Researcher: The target is a phage XkdN-like protein from the Terrabacteria group, possibly just one domain of it: MNKEQQKRLTLADVVAKKQAREKDAKKTQELNIGSYDMYILVKKLDDELFSYLNEKYKDDEMGMINRIVYECVVDPKLKDEKTQETLGITCEPSQIINETVKAVFPSVKERGGIATEILNLSDLAKGGVSVVQHIKN

The starting design is an 85-residue minibinder: SESEEERTAERLIRRAEELLKRLNSNNPAVRILRIQFASRVKEYNEVRRAAAAGEESPFERSKRLAILRFELATLIKELEEELAQ

Co-folded model of the target and the binder:
């Protein structure tokens, strides 16, 4: 990283960054699933949805993991009724998410890992604000 | 809220500590889980240090704490499985 070329932020830079973020929000990521020796496709969890789920599942860590996996795994298509029928999901409507996710990913360690990588996929930008200091070396 | 998220992480840490007290420390699988637990406690302490220093946004802190919650919850499940043997 070249720290000697820091520039002032312009409106053109803001617009370019906004466009890059919009493109990145549509990206998917391949994750290797060891128990299958195959890859799945996941997408970013929307920041507002993260905040909602974080509050909704504040006392239910496994539920939050399962919900994130359900919402963000793009392939295989967990929400598709034919997928659930093929997997033999026969449970109360309130348990469909948990039972579908557990049927496809029975390893608790792998489910937790998938949810973690989905959260890590989100923000490419470094955070933080600091005062620029020019007089100290 | 931030205090709620920290209390959740602390609850999971205490639960993992309770399980580890009941397990045979000479079991190689338990030793691996204990190392993983120590790493998670270290991460929790770092999240708190960074928060006190103002080094992270509240949103970034919430994501780090959520990841920590996931890792602790899966670790607890693995500890419960070892205890059931």
């Amino acid at each position: 990283m070249n720290k000697e070329q820091q520039k002032r932020l312009t409106l053109a830079d803001v617009v370019a960054k906004k466009q890059a973020r919009e493109k990145d929000a549509k990206k998917t990521q391949e994750l290797n699933i060891g128990s299958y020796d195959m890859y799945i496709l996941v997408k970013k969890l929307d920041d507002e949805l993260f905040s909602y789920l974080n509050e909704k599942y504040k006392d239910d860590e496994m539920g939050m993991i399962n919900r994130i996996v359900y919402e963000c795994v793009v392939d295989p298509k967990l929400k598709d009724e034919k997928t659930q029928e093929t997997l033999g999901i026969t449970c109360e409507p309130s348990q469909i998410i948990n039972e579908t996710v557990k049927a496809v990913f029975p390893s608790v360690k792998e489910r937790g890992g998938i949810a973690t990588e989905i959260l890590n996929l989100s923000d490419l930008a470094k955070g933080g604000v600091s005062v620029v200091q020019h007089i100290k070396n | 809220s931030e205090s709620e998220e920290e209390r959740t992480a602390e609850r999971l840490i205490r639960r993992a500590e309770e399980l580890l007290k009941r397990l045979n420390s000479n079991n190689p699988a338990v030793r691996i889980l204990r190392i993983q637990f120590a790493s998670r406690v270290k991460e929790y302490n770092e999240v708190r240090r960074a928060a006190a220093a103002g080094e992270e946004s509240p949103f970034e802190r919430s994501k780090r704490l959520a990841i920590l919650r996931f890792e602790l919850a899966t670790l607890i499940k693995e500890l419960e499985e070892e205890l059931a043997q």

How does it sit?

Modeller: Mostly on its third helix. Binder F59, S62, K63 and A66 gather around target F50, while I67 and F70 cover a nonpolar patch that includes target M64, I65 and L119. Binder R69 and A73 meet target E61, and T74 and K77 touch target V108. From the first helix, E5 hydrogen-bonds to target N54 and L12 rests against E61. Every structure and binding outcome here is a computer prediction, not a measurement.

Researcher: Would F70Y in the binder be considered an affinity-maturing mutation?

Modeller: No, it sharply erodes predicted affinity. F70 nestles among target M64, I65, I68, A115 and L119, whereas the tyrosine variant has no reliable placement. The added hydroxyl probably makes the side chain too long or too polar for this greasy pocket.

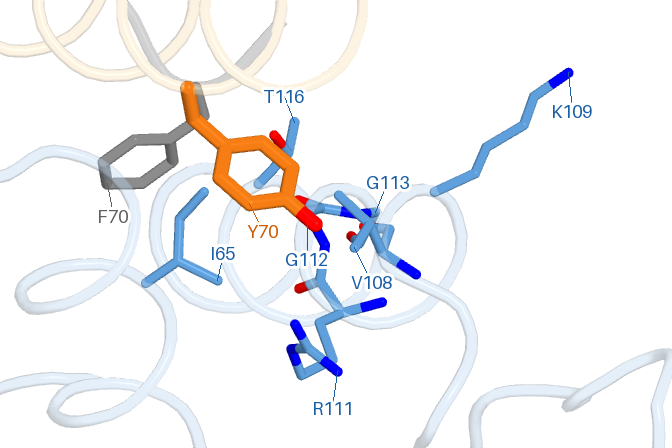
F70Y overlaid on the earlier pose near target I65, G112 and T116, with the old side chain gray, the new one orange and target residues blue. These views use one predicted model apiece and draw its polar contacts as dashes; only those that persist from model to model count as bonds in the text.

Researcher: Does R69Q reduce binding to the target?

Modeller: Yes, predicted binding falls steeply. Binder R69 hydrogen-bonds to target N54 and the backbone of Y57 and K58, lies against K58 and E61, and forms a salt bridge with E61. With glutamine, no dependable pose emerges. Being shorter and neutral, it presumably cannot sustain that network.

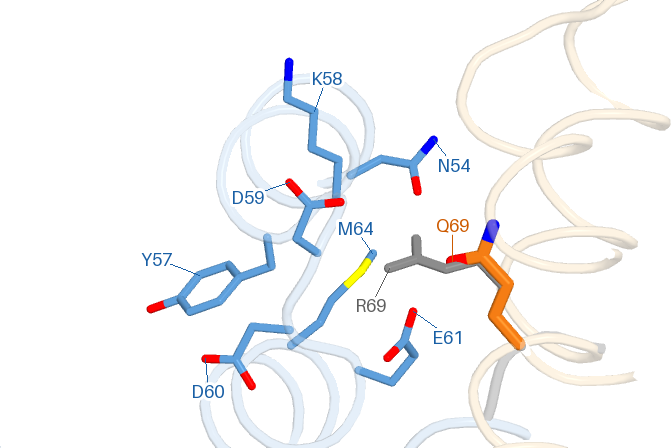
R69Q overlaid on the earlier pose, with target N54, Y57, K58 and E61.

Researcher: Consider F70Q. Does it raise, lower or preserve binding?

Modeller: It lowers predicted binding greatly, and the binder's position becomes uncertain. An amide replaces the ring that fills the pocket around target M64 and I65. Burying it would mean shedding water with few hydrogen bonds in return, which likely explains the loss.

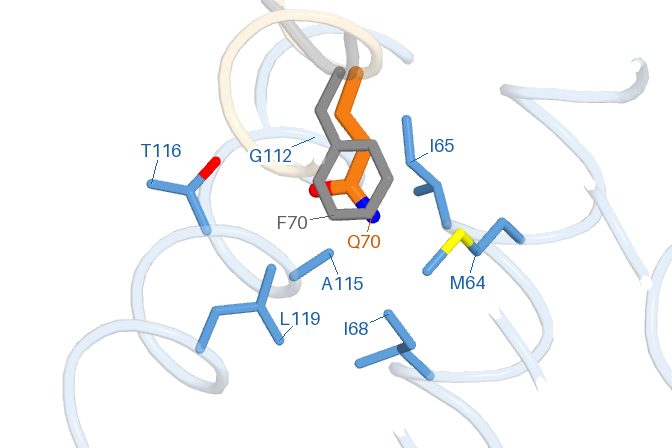
F70Q overlaid on the earlier pose, with target M64, I65, I68 and L119.

Researcher: Does A66S mature affinity?

Modeller: No, predicted affinity drops a long way. Binder A66 rests its methyl group on target F50, and the serine variant yields no trustworthy complex. Serine is barely larger, so the inference is that this snug, nonpolar spot has little tolerance even for a hydroxyl.

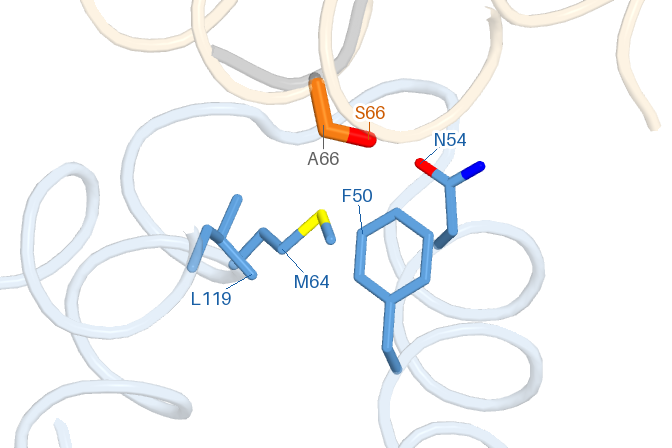
A66S overlaid on the earlier pose, with target F50, N54, M64 and L119.

Researcher: Does R69G weaken binding?

Modeller: Yes, severely in the prediction, with no credible docking. Glycine removes the whole side chain that links the binder to target N54, Y57, K58 and E61. Its flexibility may also loosen the binder's main contact helix.

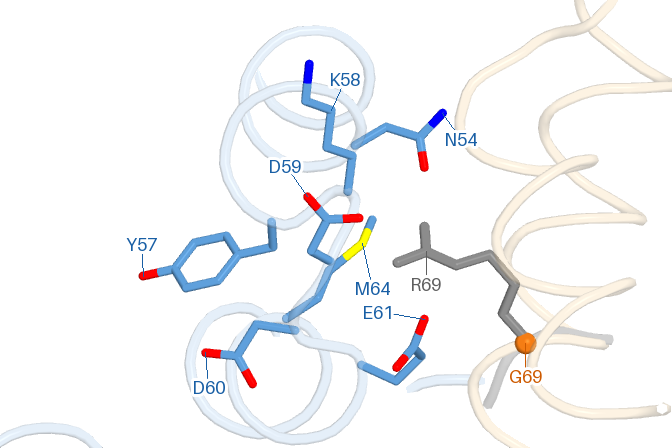
R69G overlaid on the earlier pose, with target N54, Y57, K58 and E61.

Researcher: And R69H: is binding raised, lowered or preserved?

Modeller: The model has it much lower, again without a settled pose. Histidine can donate hydrogen bonds, but it is short and mostly uncharged. All three replacements suggest that arginine's reach and positive charge let it engage target E61 and the nearby backbone together.

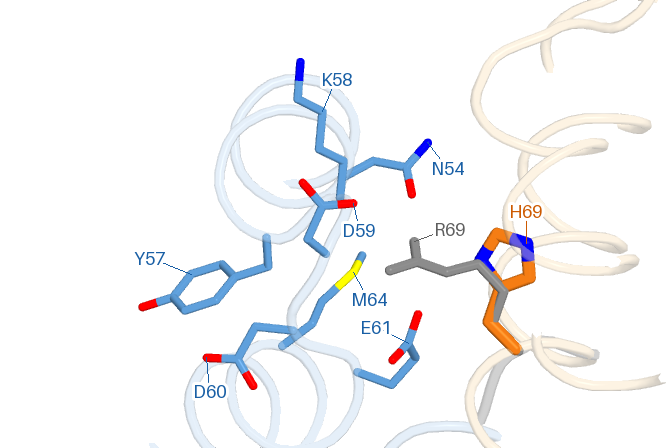
R69H overlaid on the earlier pose, with target N54, Y57, K58 and E61.

Researcher: Would A73K count as affinity-maturing?

Modeller: No, it is predicted to erode affinity heavily. Binder A73 sits against target E61, and the lysine variant cannot be placed with confidence. Lysine could in principle pair with that glutamate, but there may be no room for a long chain where a methyl group fits.

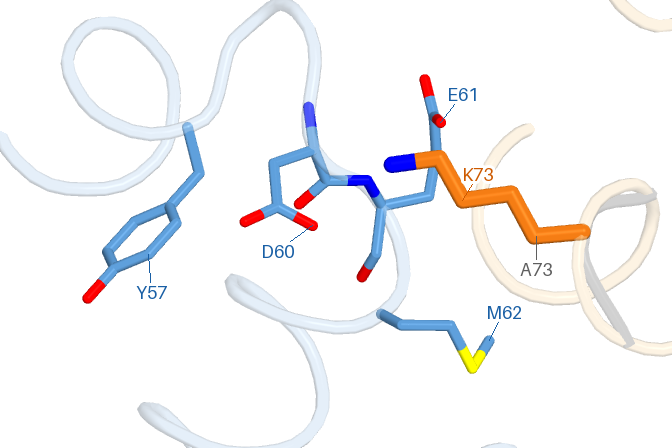
A73K overlaid on the earlier pose, with target Y57, D60, E61 and M62.

Researcher: Does E4Y reduce binding?

Modeller: No, predicted binding holds. Binder E4 only grazes target K58, while tyrosine lies against it and hydrogen-bonds to both the side chain and backbone of N54. Elsewhere, binder K63 loses its hydrogen bond to target S122, so the changes may cancel. The starting sequence remains the working design.

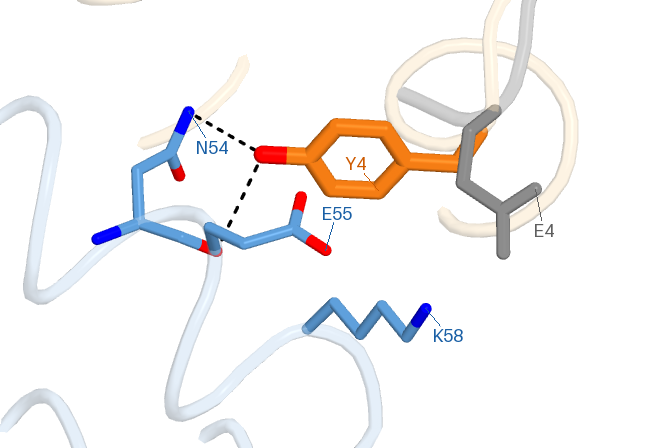
E4Y beside target N54, E55 and K58.

Researcher: What does A66Y do to binding?

Modeller: It lowers it drastically in the model. Alanine's close fit against target F50 gives way to a complex with no reliable arrangement, plausibly because the large ring holds the helices apart. Together with serine, this suggests binder position 66 needs to be both small and nonpolar.

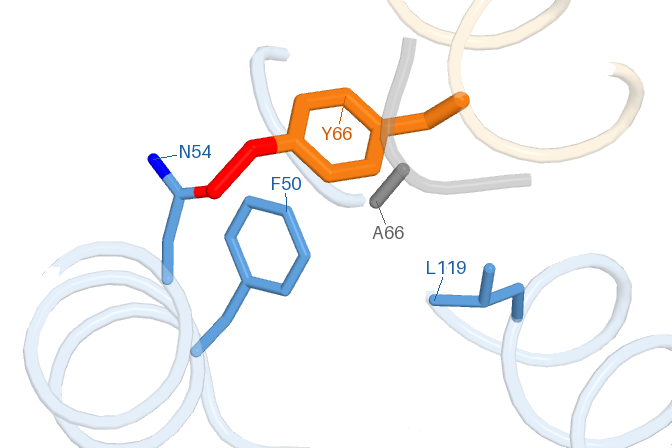
A66Y beside target F50, N54 and L119.

Researcher: Is K63Y an affinity-maturing mutation?

Modeller: No, computed affinity declines. Binder K63 touches target F50 and hydrogen-bonds to S122. Tyrosine keeps both interactions and spreads over L119, S122 and L124, while binder F59 also reaches L124. The added contacts don't explain the decline, though losing the positive charge might matter.

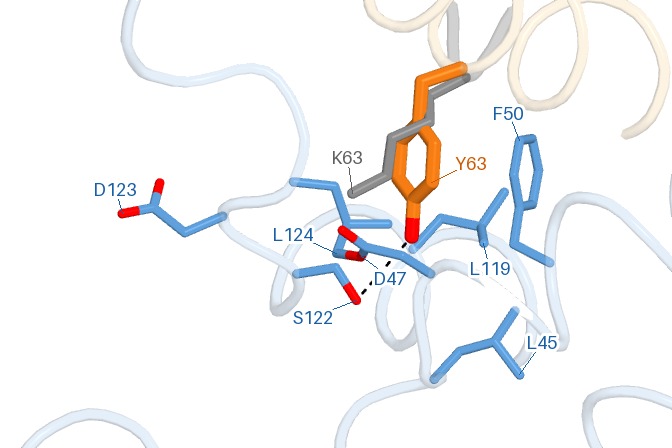
K63Y among target F50, L119, S122 and L124.

Researcher: Does Q36E reduce binding?

Modeller: No, it increases predicted binding. Q36, on the binder's second helix, just brushes target K109, whereas glutamate forms a salt bridge with it. Adding a complementary charge with almost no change in shape is the likely benefit. This variant becomes the working design.

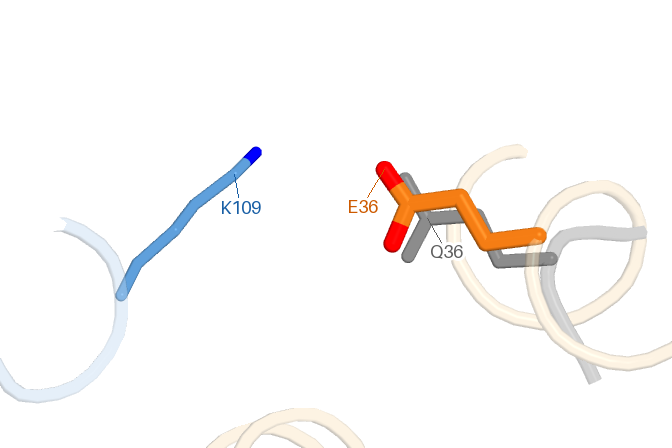
Q36E next to target K109.

Researcher: Consider T74L on that background. Does binding rise, fall or hold?

Modeller: It is expected to hold. Binder T74 touches target V108, and leucine extends to K109 too. The salt bridge to K109 passes from binder E36 to E78, binder E60 leaves target L124, and binder E4 comes near the like-charged target E55. It looks like a reshuffle without net gain, and T74 stays.

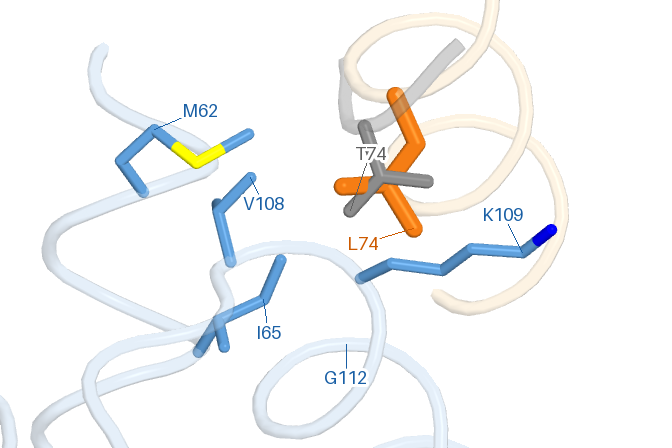
T74L near target I65, V108 and K109.

Researcher: Would F70W mature affinity?

Modeller: No, predicted affinity is far lower. Tryptophan keeps phenylalanine's partners, target M64, I65, I68, A115 and L119, and adds T116, but binder L12 loses touch with target E61. The bigger ring may overfill the pocket and disturb how the binder seats.

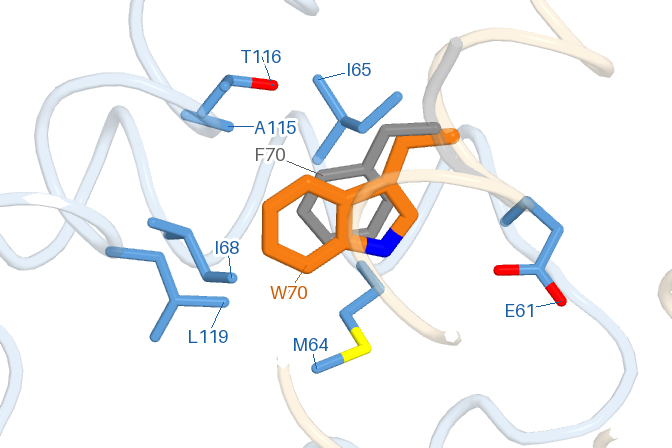
F70W among target M64, I65, I68, T116 and L119.

Researcher: Does I32E reduce binding?

Modeller: No, the prediction is stronger binding. Neither isoleucine nor glutamate at this position on the binder's second helix makes lasting contact with the target, so contacts offer no explanation. A longer-range effect of the charge is conceivable. I32E joins Q36E in the working design.

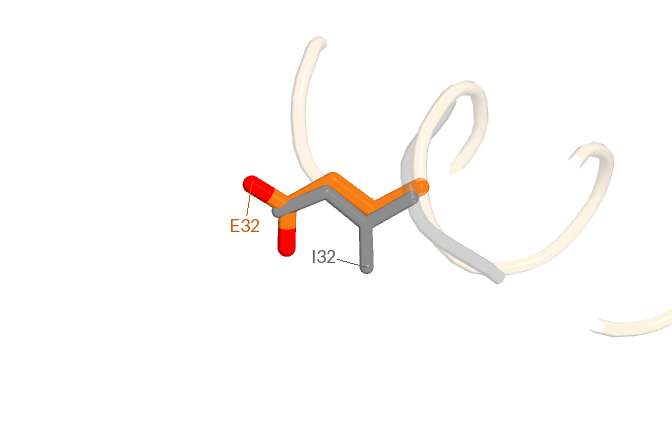
I32E, with no target residue close enough to be drawn.

Researcher: Does E60Q raise, lower or preserve binding?

Modeller: It preserves predicted binding. Binder residue 60 has no persistent target partner in either form here, although binder K63 picks up a contact with target L124. The charge at this edge seems to matter little, and the working design keeps E60.

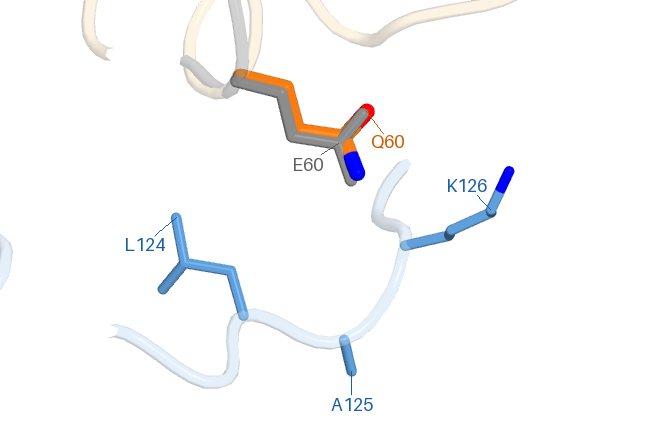
E60Q near target L124, A125 and K126.

Researcher: Would E78Q be considered affinity-maturing?

Modeller: No, modelled affinity stays flat. In the current working design, binder E78 forms a salt bridge with target K109, which glutamine hardly reaches. That pairing appears dispensable, perhaps because the binder has other glutamates, including E36, in the area. The mutation is not kept.

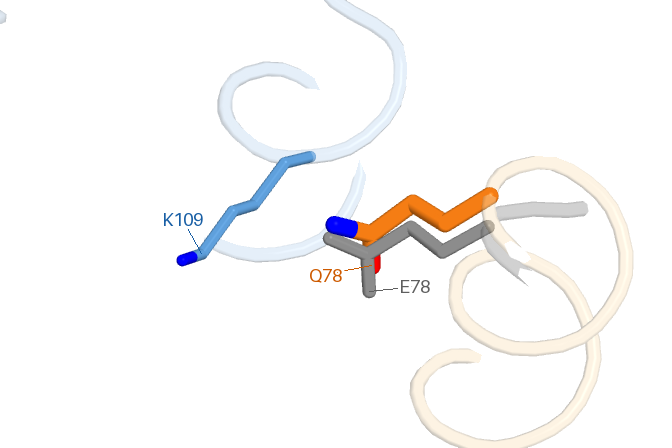
E78Q next to target K109.

Researcher: Does K77L reduce binding?

Modeller: No, binding is predicted to stay about level. Binder K77 leans on target V108, and leucine touches both V108 and M62. Lysine's hydrocarbon stem may already supply what this rim position needs, and K77 remains.

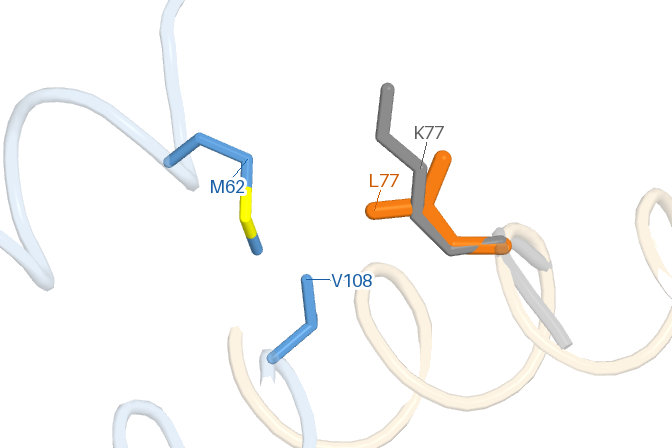
K77L beside target M62 and V108.

Researcher: Consider S62G. Which way does binding go, if it moves?

Modeller: Down, according to the prediction. Binder S62 sits against target F50, while glycine scarcely meets it. The lost contact and a more flexible helix could both contribute, so serine stays.

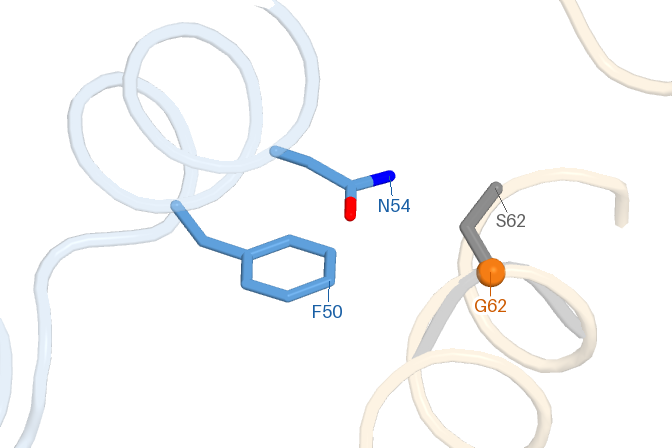
S62G near target F50 and N54.

Researcher: Would F70L be an affinity-maturing mutation?

Modeller: Yes, it matures predicted affinity and is carried forward. Leucine keeps target M64 and I65, gives up I68, A115 and L119, and adds E61. Binder S62 trades its contact with target F50 for a hydrogen bond to N54, E71 gains target T116, and T74 leaves target V108. Given the tyrosine, glutamine and tryptophan results, a compact, wholly nonpolar side chain probably lets the helix settle better.

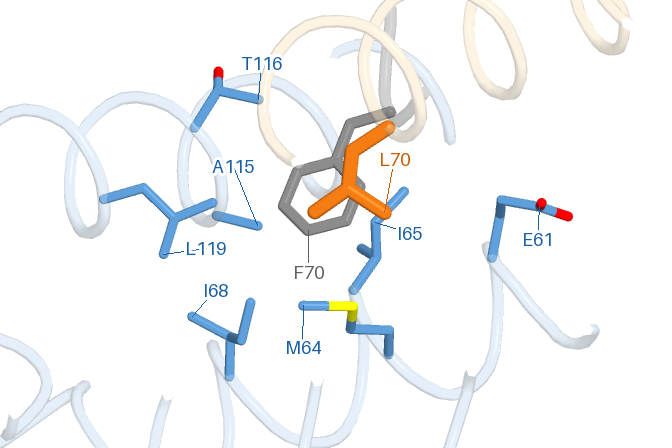
F70L among target E61, M64, I65, I68 and L119.

Researcher: Which design comes out best overall?

Modeller: The one combining I32E, Q36E and F70L, with a confidently modelled interface and far better predicted binding than the start: SESEEERTAERLIRRAEELLKRLNSNNPAVRELRIEFASRVKEYNEVRRAAAAGEESPFERSKRLAILRLELATLIKELEEELAQ

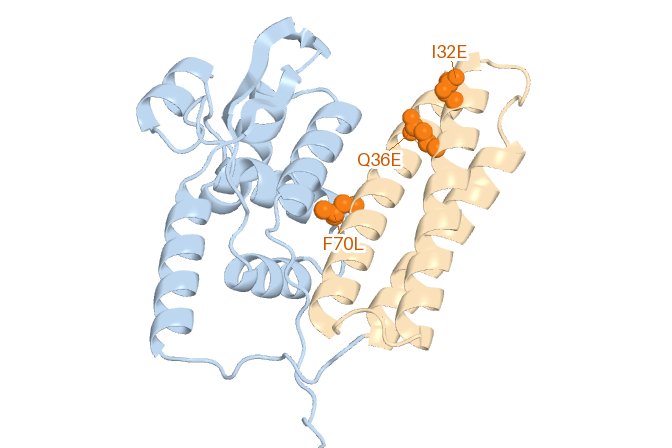
The whole final complex, with the target pale blue, the binder pale orange and the I32E, Q36E and F70L side chains as orange spheres.

Researcher: So what does this target want from a binder?

Modeller: The predictions favor a helix with a closely fitted centre. Binder position 69 calls for arginine, tying together target N54, Y57, K58 and E61. Position 70 does best with leucine against target M64 and I65. Alanine suits 66, against target F50, and 73, against E61. Serine is preferred to glycine at 62, and lysine to tyrosine at 63. Binder F59 and I67 add nonpolar contact, though no variant probes them.

On the second helix, glutamate is favored at 32 and 36, although neither holds a steady target contact in the final complex. The substitutions at binder positions 4, 60, 74, 77 and 78 make little predicted difference.

The predictions argue against shortening R69, enlarging either alanine, and putting polar groups or bigger rings at 70. Extra contacts alone are a poor guide here: the fit and chemistry of the central side chains appear to count for more.